User: The target is a RelE-family toxin from an Enterobacteriaceae toxin-antitoxin system.

Target sequence: MSFRPQPEPTPKTLIESPDKGDLIQKTGGLRKVRMATGNQGKSGSARVIYFLATAEVIYLVMAYPKSTKDSLTDAEKAALKTLTQQLKDEV

Starting binder: SIAERIAKEYGSPMLKIDLSPPEGESAEELEKRLIAEAKKQIDANPNLSPEEKARYFRIIKKFVESVAPYRVESKKNGEPPFFLFLLLILLKRQ

Predicted starting complex, target first:
Amino acid sequence: MSFRPQPEPTPKTLIESPDKGDLIQKTGGLRKVRMATGNQGKSGSARVIYFLATAEVIYLVMAYPKSTKDSLTDAEKAALKTLTQQLKDEV
Amino acid sequence: SIAERIAKEYGSPMLKIDLSPPEGESAEELEKRLIAEAKKQIDANPNLSPEEKARYFRIIKKFVESVAPYRVESKKNGEPPFFLFLLLILLKRQ
Repeated sequence: MSFRPQPEPTPKTLIESPDKGDLIQKTGGLRKVRMATGNQGKSGSARVIYFLATAEVIYLVMAYPKSTKDSLTDAEKAALKTLTQQLKDEV
Repeated sequence: SIAERIAKEYGSPMLKIDLSPPEGESAEELEKRLIAEAKKQIDANPNLSPEEKARYFRIIKKFVESVAPYRVESKKNGEPPFFLFLLLILLKRQ
């Protein structure tokens, strides 16, 4: 296997190192990570929003093309915080 | 879409809801439609116990109730949809 530059993250890398995603402020602990869509295209990456609920449980909450949405608004973060708080209570 | 690919590769989605509502809905109409869709999908999931179905429906209902007012306000301002869609997939690390 030839060595290549570090590829963009995949769902497997999320499962293996779930604490690597950036925390999103004001969401109660949601994280974001960029993932390749599996294509060669440069615009084929997505933003994945997830909650690392326990060492063993990950909730994937949203995925969207980065090109269609730059960032979450404060209103969106507040709504997602409600979801995060409920998911935390379930574990 | 990317969400569908992730669900196929790593697990069955518990819930996939399109938060981009049709034109002309009030917040109340949007809320009722999204809650009904969520219940339909959760109840149809063969991998959830009755207790889990009730629990996740309660969680999603509360989320939809919090989102619907923001969607109506952003549409009145000509803004893009509040969210594209909500996907809830449970991944367990073994």

All structures and binding outcomes here come from computation, not experiment. What do the binder edits I6E and I59M do?

Model: They give a poorer predicted binder, so the start remains the incumbent. Binder I6 rests on target P11, and I59 on target Q86 and E90. The variant cannot be placed reliably. A charge beside the nonpolar proline may be costly, but neither edit is tested alone.

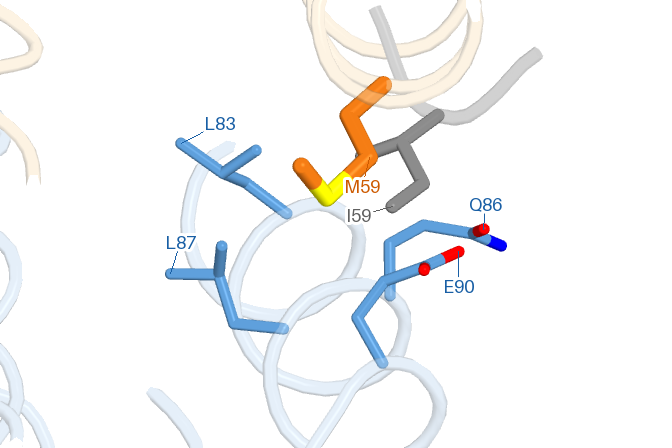
I59M is shown near target L83, Q86, L87 and E90, with the old side chain gray, the new one orange and the target blue. Only one of the repeated predictions is pictured each time, with dashes for its possible hydrogen bonds; a bond that most other predictions lack is treated as absent in the text.

User: What about Y10F, R55E and L87F?

Model: The set is predicted to be damaging, and its pose is uncertain. R55E turns a salt bridge with target E90 into a possible repulsion. Y10F removes a hydroxyl near target P11, K12 and I15, while L87F enlarges a residue whose backbone pairs with target V61. Any could contribute.

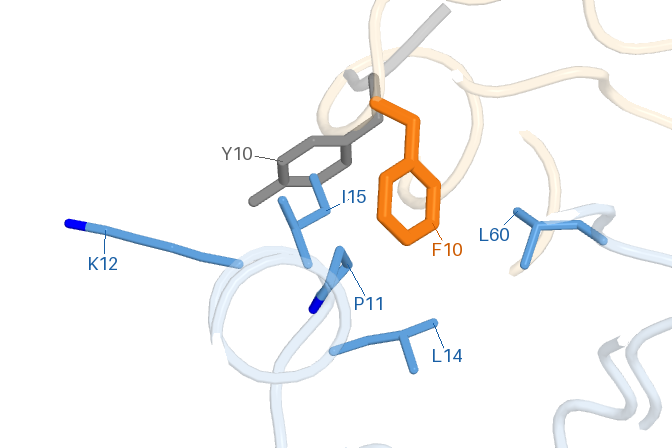
Y10F appears with target P11, K12, I15 and L60.

User: And R55Y, K62H and F63K?

Model: This variant is a poorer predicted binder, with no dependable pose. The edits remove the arginine paired with target E90, alter the contact with target Q86, and put a charge where F63 meets target A79, L80 and L83. That hydrophobic patch probably suits lysine badly.

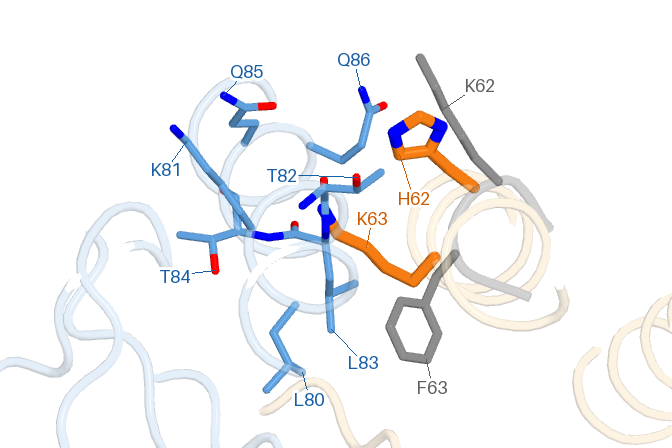
F63K and K62H are overlaid on the earlier pose beside target L80, T82, L83 and Q86.

User: How do F82L, F85I and L88P fare?

Model: They make a better predicted binder, which becomes the incumbent. The pose shifts, and binder position 85, which only grazed the target, takes over from L87 in backbone hydrogen bonding with target V61. Position 82 trades target A75 and A79 for M62, Y64 and K69, keeping E76, while P88 stays against target Y59. Binder R71 also gains a salt bridge to target E76. Proline lacks a backbone NH and may encourage the new strand pairing, though no edit can be credited individually.

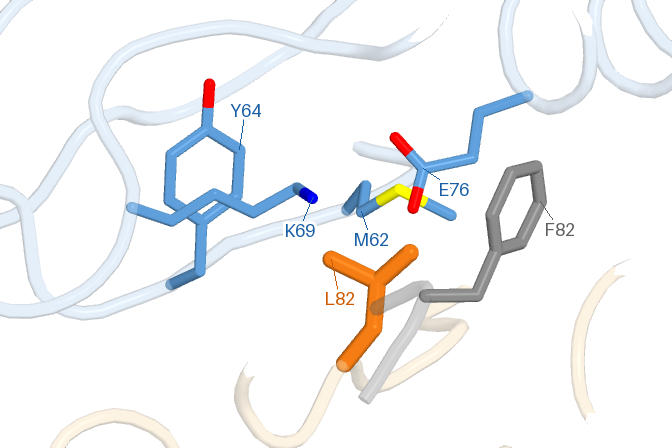
F82L is drawn in the new pose, with the old binder superimposed, among target M62, Y64, K69 and E76.

User: What does R5E do?

Model: It is predicted to be tolerated, with no clear change, and the incumbent stays. Both side chains contact target T37, and a hydrogen bond to the target backbone moves from A36 to G38. This loop seems to accept either charge.

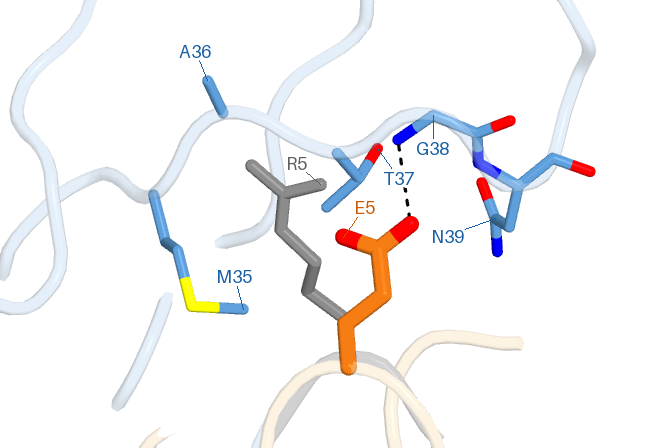
R5E lies beside target A36, T37 and G38.

User: What about Y56F, L86Y and K92I?

Model: These are predicted to be severely damaging, leaving no reliable pose. In the incumbent, binder L86 lies against target Y59, binder Y56 brushes the same residue, and K92 contacts target E56. Tyrosine at 86 might crowd the paired strands, but the other edits cloud that inference.

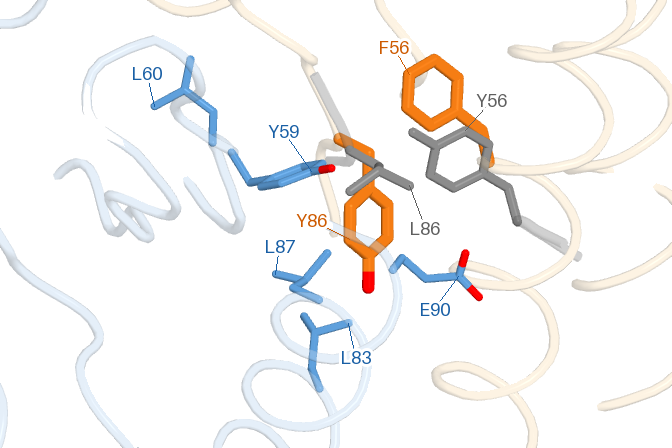
L86Y and Y56F are shown around target Y59, L83 and L87.

User: And E9V, Y10N and V67R?

Model: The result is a poorer predicted binder. Binder Y10 hydrogen bonds to the backbone of target P11 and covers P11, I15 and L60, whereas asparagine only skims I15. Position 9 moves from target P11 to I15, position 67 loses target A79, and the salt bridge from binder R71 disappears. Reduced nonpolar coverage is a plausible cause.

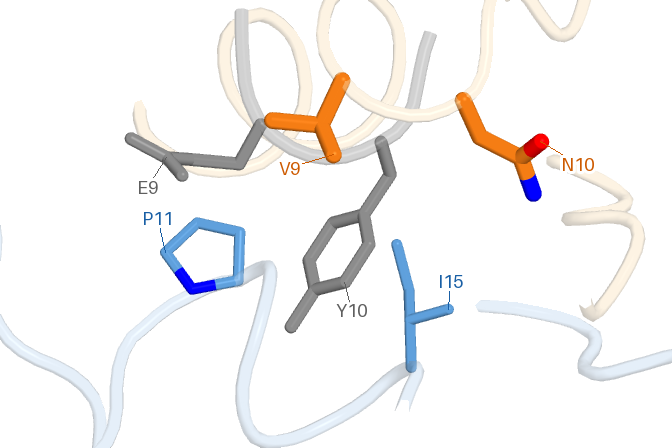
Y10N and E9V face target P11 and I15, with the old binder superimposed on the new pose.

User: How about L82G with L86Y?

Model: That pair yields a far poorer predicted binder that cannot be positioned with confidence. Glycine removes the side chain reaching target M62, Y64, K69 and E76, and tyrosine again adds bulk by target Y59. Two large losses now cast suspicion on L86Y without isolating it.

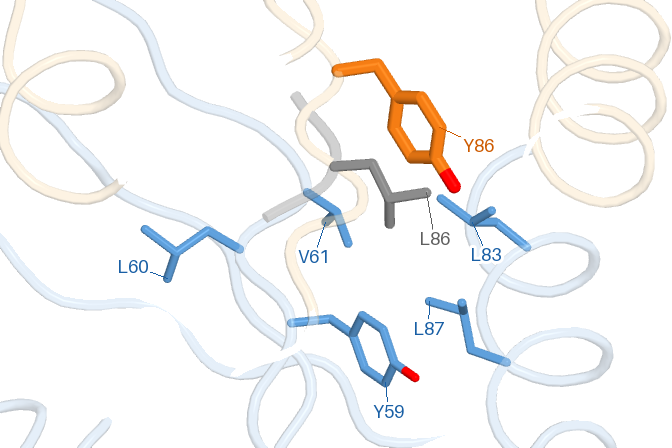
L86Y is overlaid on the earlier pose near target Y59, V61, L83 and L87.

User: What happens with Y10L alone?

Model: The edit is predicted to be damaging. Leucine still touches target P11 and I15, but loses target L60 and the hydrogen bond to P11. Binder R5 also loses its bond to target A36. Tyrosine's reach or its hydroxyl apparently offers more than hydrophobicity alone.

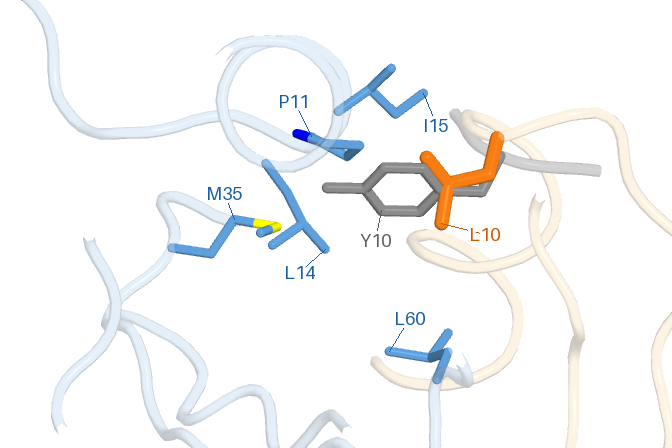
Y10L sits among target P11, I15, M35 and L60.

User: And L82F with L87V?

Model: Together they are predicted to be advantageous, and both enter the incumbent. The restored F82 keeps target M62 and E76 and exchanges Y64 and K69 for A79 and L80, a nonpolar surface that should suit its ring. V87, like the leucine, contacts target L60 and pairs with its backbone, and valine generally favors strands. Binder E79 also gains a hydrogen bond to target T73, while binder Y70 leaves target A75. Either edit could drive the gain.

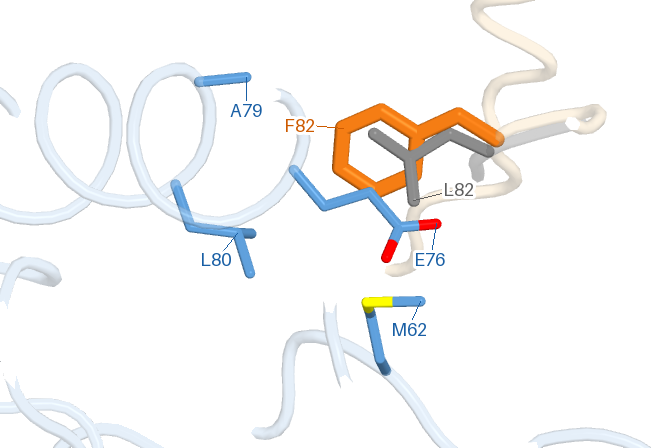
L82F appears with target M62, E76, A79 and L80, the old binder overlaid on the new pose.

User: What does Y70K do?

Model: It produces a far better predicted binder and is carried forward. Neither residue at this helical position makes lasting contact with the target. Elsewhere, binder L84 moves from target V61 and L83 to M62 and L80, but the contacts do not explain so large a gain.

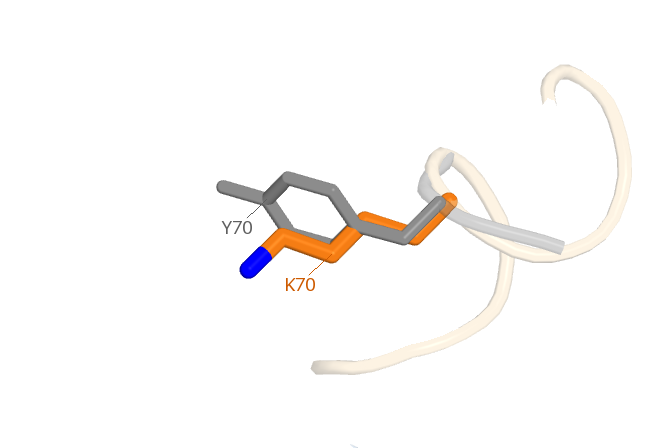
Y70K is shown with no target residue near enough to draw.

User: And V67L?

Model: This edit is predicted to be strongly damaging. Position 67 moves from target T82 to A79, binder F63 leaves T82 for target A79 and L80, and binder L84 loses target M62 and L80. The longer side chain seems to disturb how the helices fit, and a regained salt bridge between binder R55 and target E90 does not compensate.

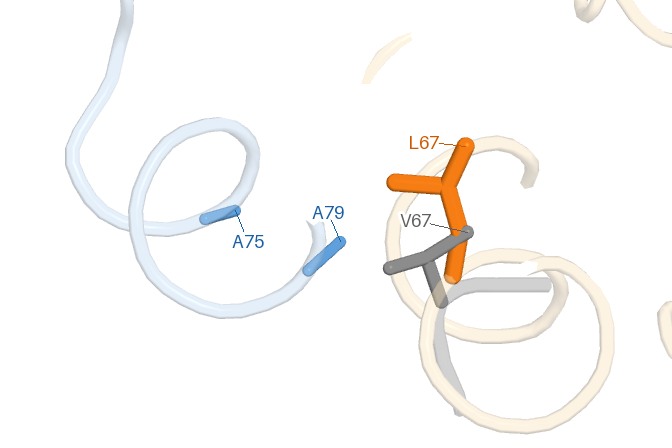
V67L is drawn near target A75 and A79, with the old binder placed on the new pose.

User: How do I2W and L90R fare?

Model: They give a poorer predicted binder. Binder I2 touches target M35, and tryptophan adds target P11, V48 and L60. Position 90 remains at the fringe near target E56. Binder I6 loses target M35 and binder I85 loses target M62, so the large ring may gain its contacts at the expense of existing ones, though L90R could also matter.

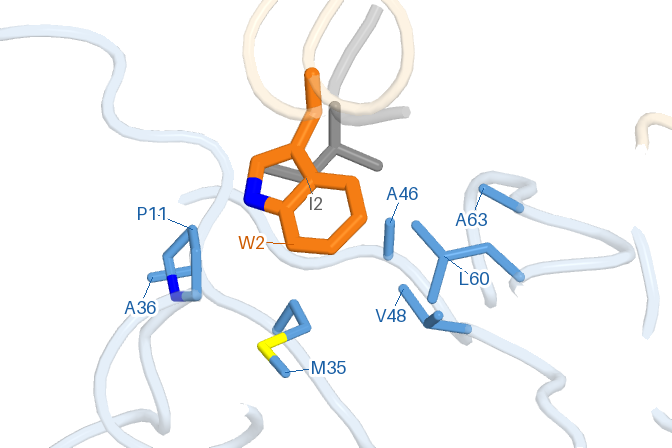
I2W is surrounded by target P11, M35, V48 and L60.

User: What about L86D and L90Y?

Model: The pair is predicted to be very damaging, and no trustworthy pose emerges. Binder L90 only grazes target E56 and V57, whereas L86 leans on target Y59. Aspartate is charged and a poor strand former, making L86D the likelier cause, although that is unproven.

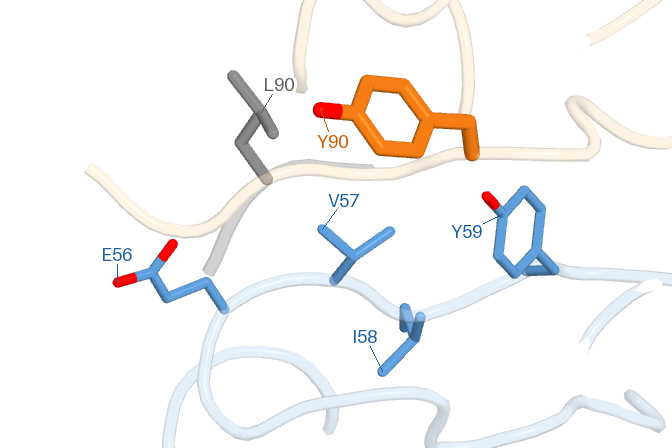
L90Y is overlaid on the earlier pose beside target E56, V57, I58 and Y59.

User: And E9Q, L84F and I85V?

Model: This is a poorer predicted binder than the incumbent. V85 keeps the backbone bond to target V61 but loses isoleucine's contacts with target L60 and M62. F84 also gives up target M62, gaining V61 and L83, and Q9 settles against target P11. Uncovering M62 may outweigh those additions.

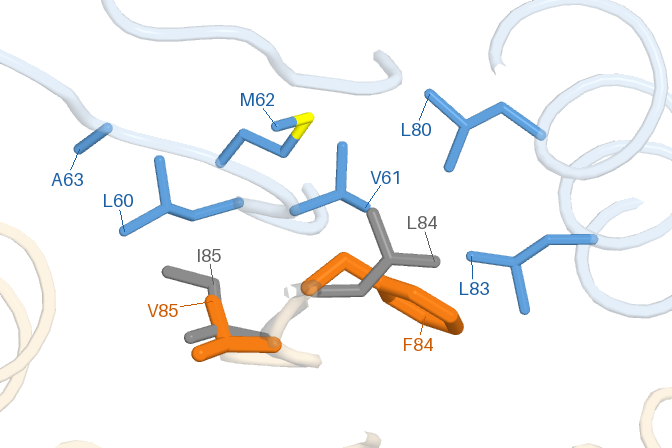
I85V and L84F appear with target L60, V61, M62, L80 and L83.

User: What do E9A, I59V and K62R do?

Model: In combination they are predicted to be damaging. A9 meets target P11, V59 retains target Q86, L87 and E90, and R62 adds a salt bridge to E90. However, binder I2 loses target M35, and binder I6 loses target P11 and L60. That lost hydrophobic contact may cost more than the bridge provides.

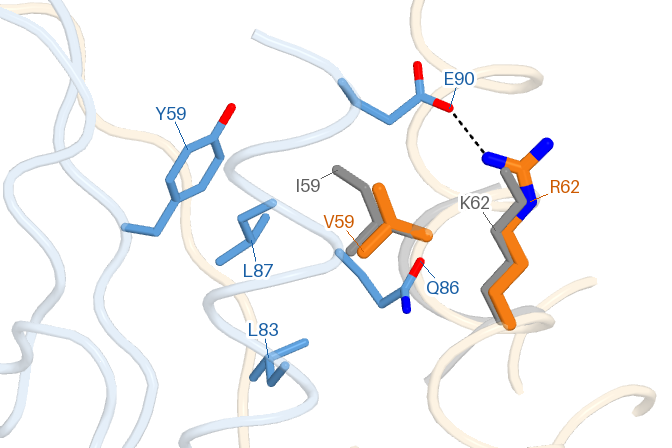
I59V and K62R face target L83, Q86, L87 and E90.

User: How about F63T, V67M and I85M?

Model: The variant is a poorer predicted binder. T63 still meets target T82 and L83 with a smaller side chain, and M67 adds target A79 to T82. M85 keeps its backbone bond but loses target L60, while binder L84 loses target M62. A looser hydrophobic fit is plausible, with no single edit identifiable as the cause.

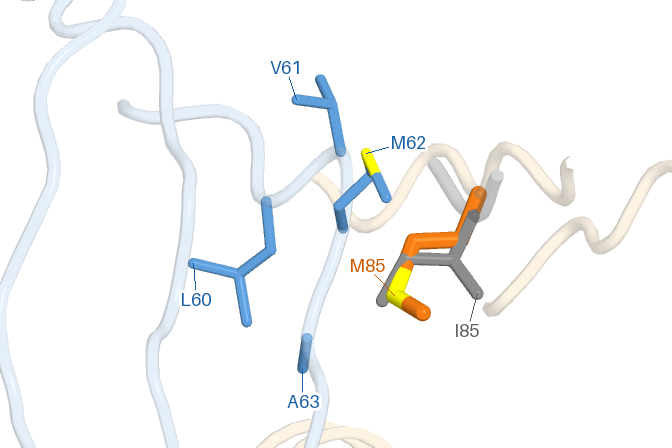
I85M lies alongside target L60, V61, M62 and A63.

User: Which design is best overall, and what does this target want from a binder?

Model: The incumbent carrying Y70K, F85I, L87V and L88P is best, and is a far better predicted binder than the start. Position 82 is back to its original phenylalanine.

Final binder: SIAERIAKEYGSPMLKIDLSPPEGESAEELEKRLIAEAKKQIDANPNLSPEEKARYFRIIKKFVESVAPKRVESKKNGEPPFFLILVPILLKRQ

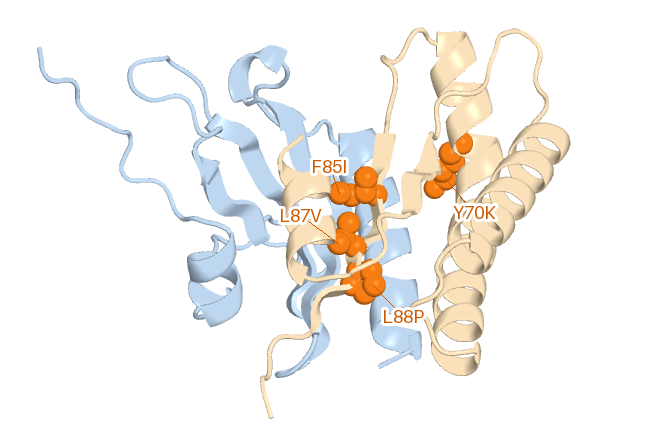
The final complex shows the target in pale blue and the binder in pale orange, with side chains that differ from the start as orange spheres.

The predictions favor a binder strand that pairs with the target's, with binder I85, V87, I89 and the adjoining L91 bonding to the backbones of target V61, L60, I58 and E56, respectively. Nonpolar side chains surround this pairing: binder L86 and P88 on target Y59, and binder F82 and L84 on target M62 and L80.

On one flank, they favor aliphatic I2 and I6 against target M35, and tyrosine at binder position 10 beside target I15. On the other, hydrophobic I59, aromatic F63 and compact V67 follow the target helix from T82 to E90, with binder R58 forming a salt bridge to E90. Lysine is strongly preferred to tyrosine at binder position 70, for reasons the contacts leave open.

Single edits argue against leucine at binder positions 10 and 67. Combined edits suggest, less certainly, avoiding tyrosine or aspartate at 86, glycine at 82, and charges at 6 or 63. Extra bulk or an added salt bridge brings no predicted benefit in the variants that lose existing hydrophobic contacts around target M35 or M62.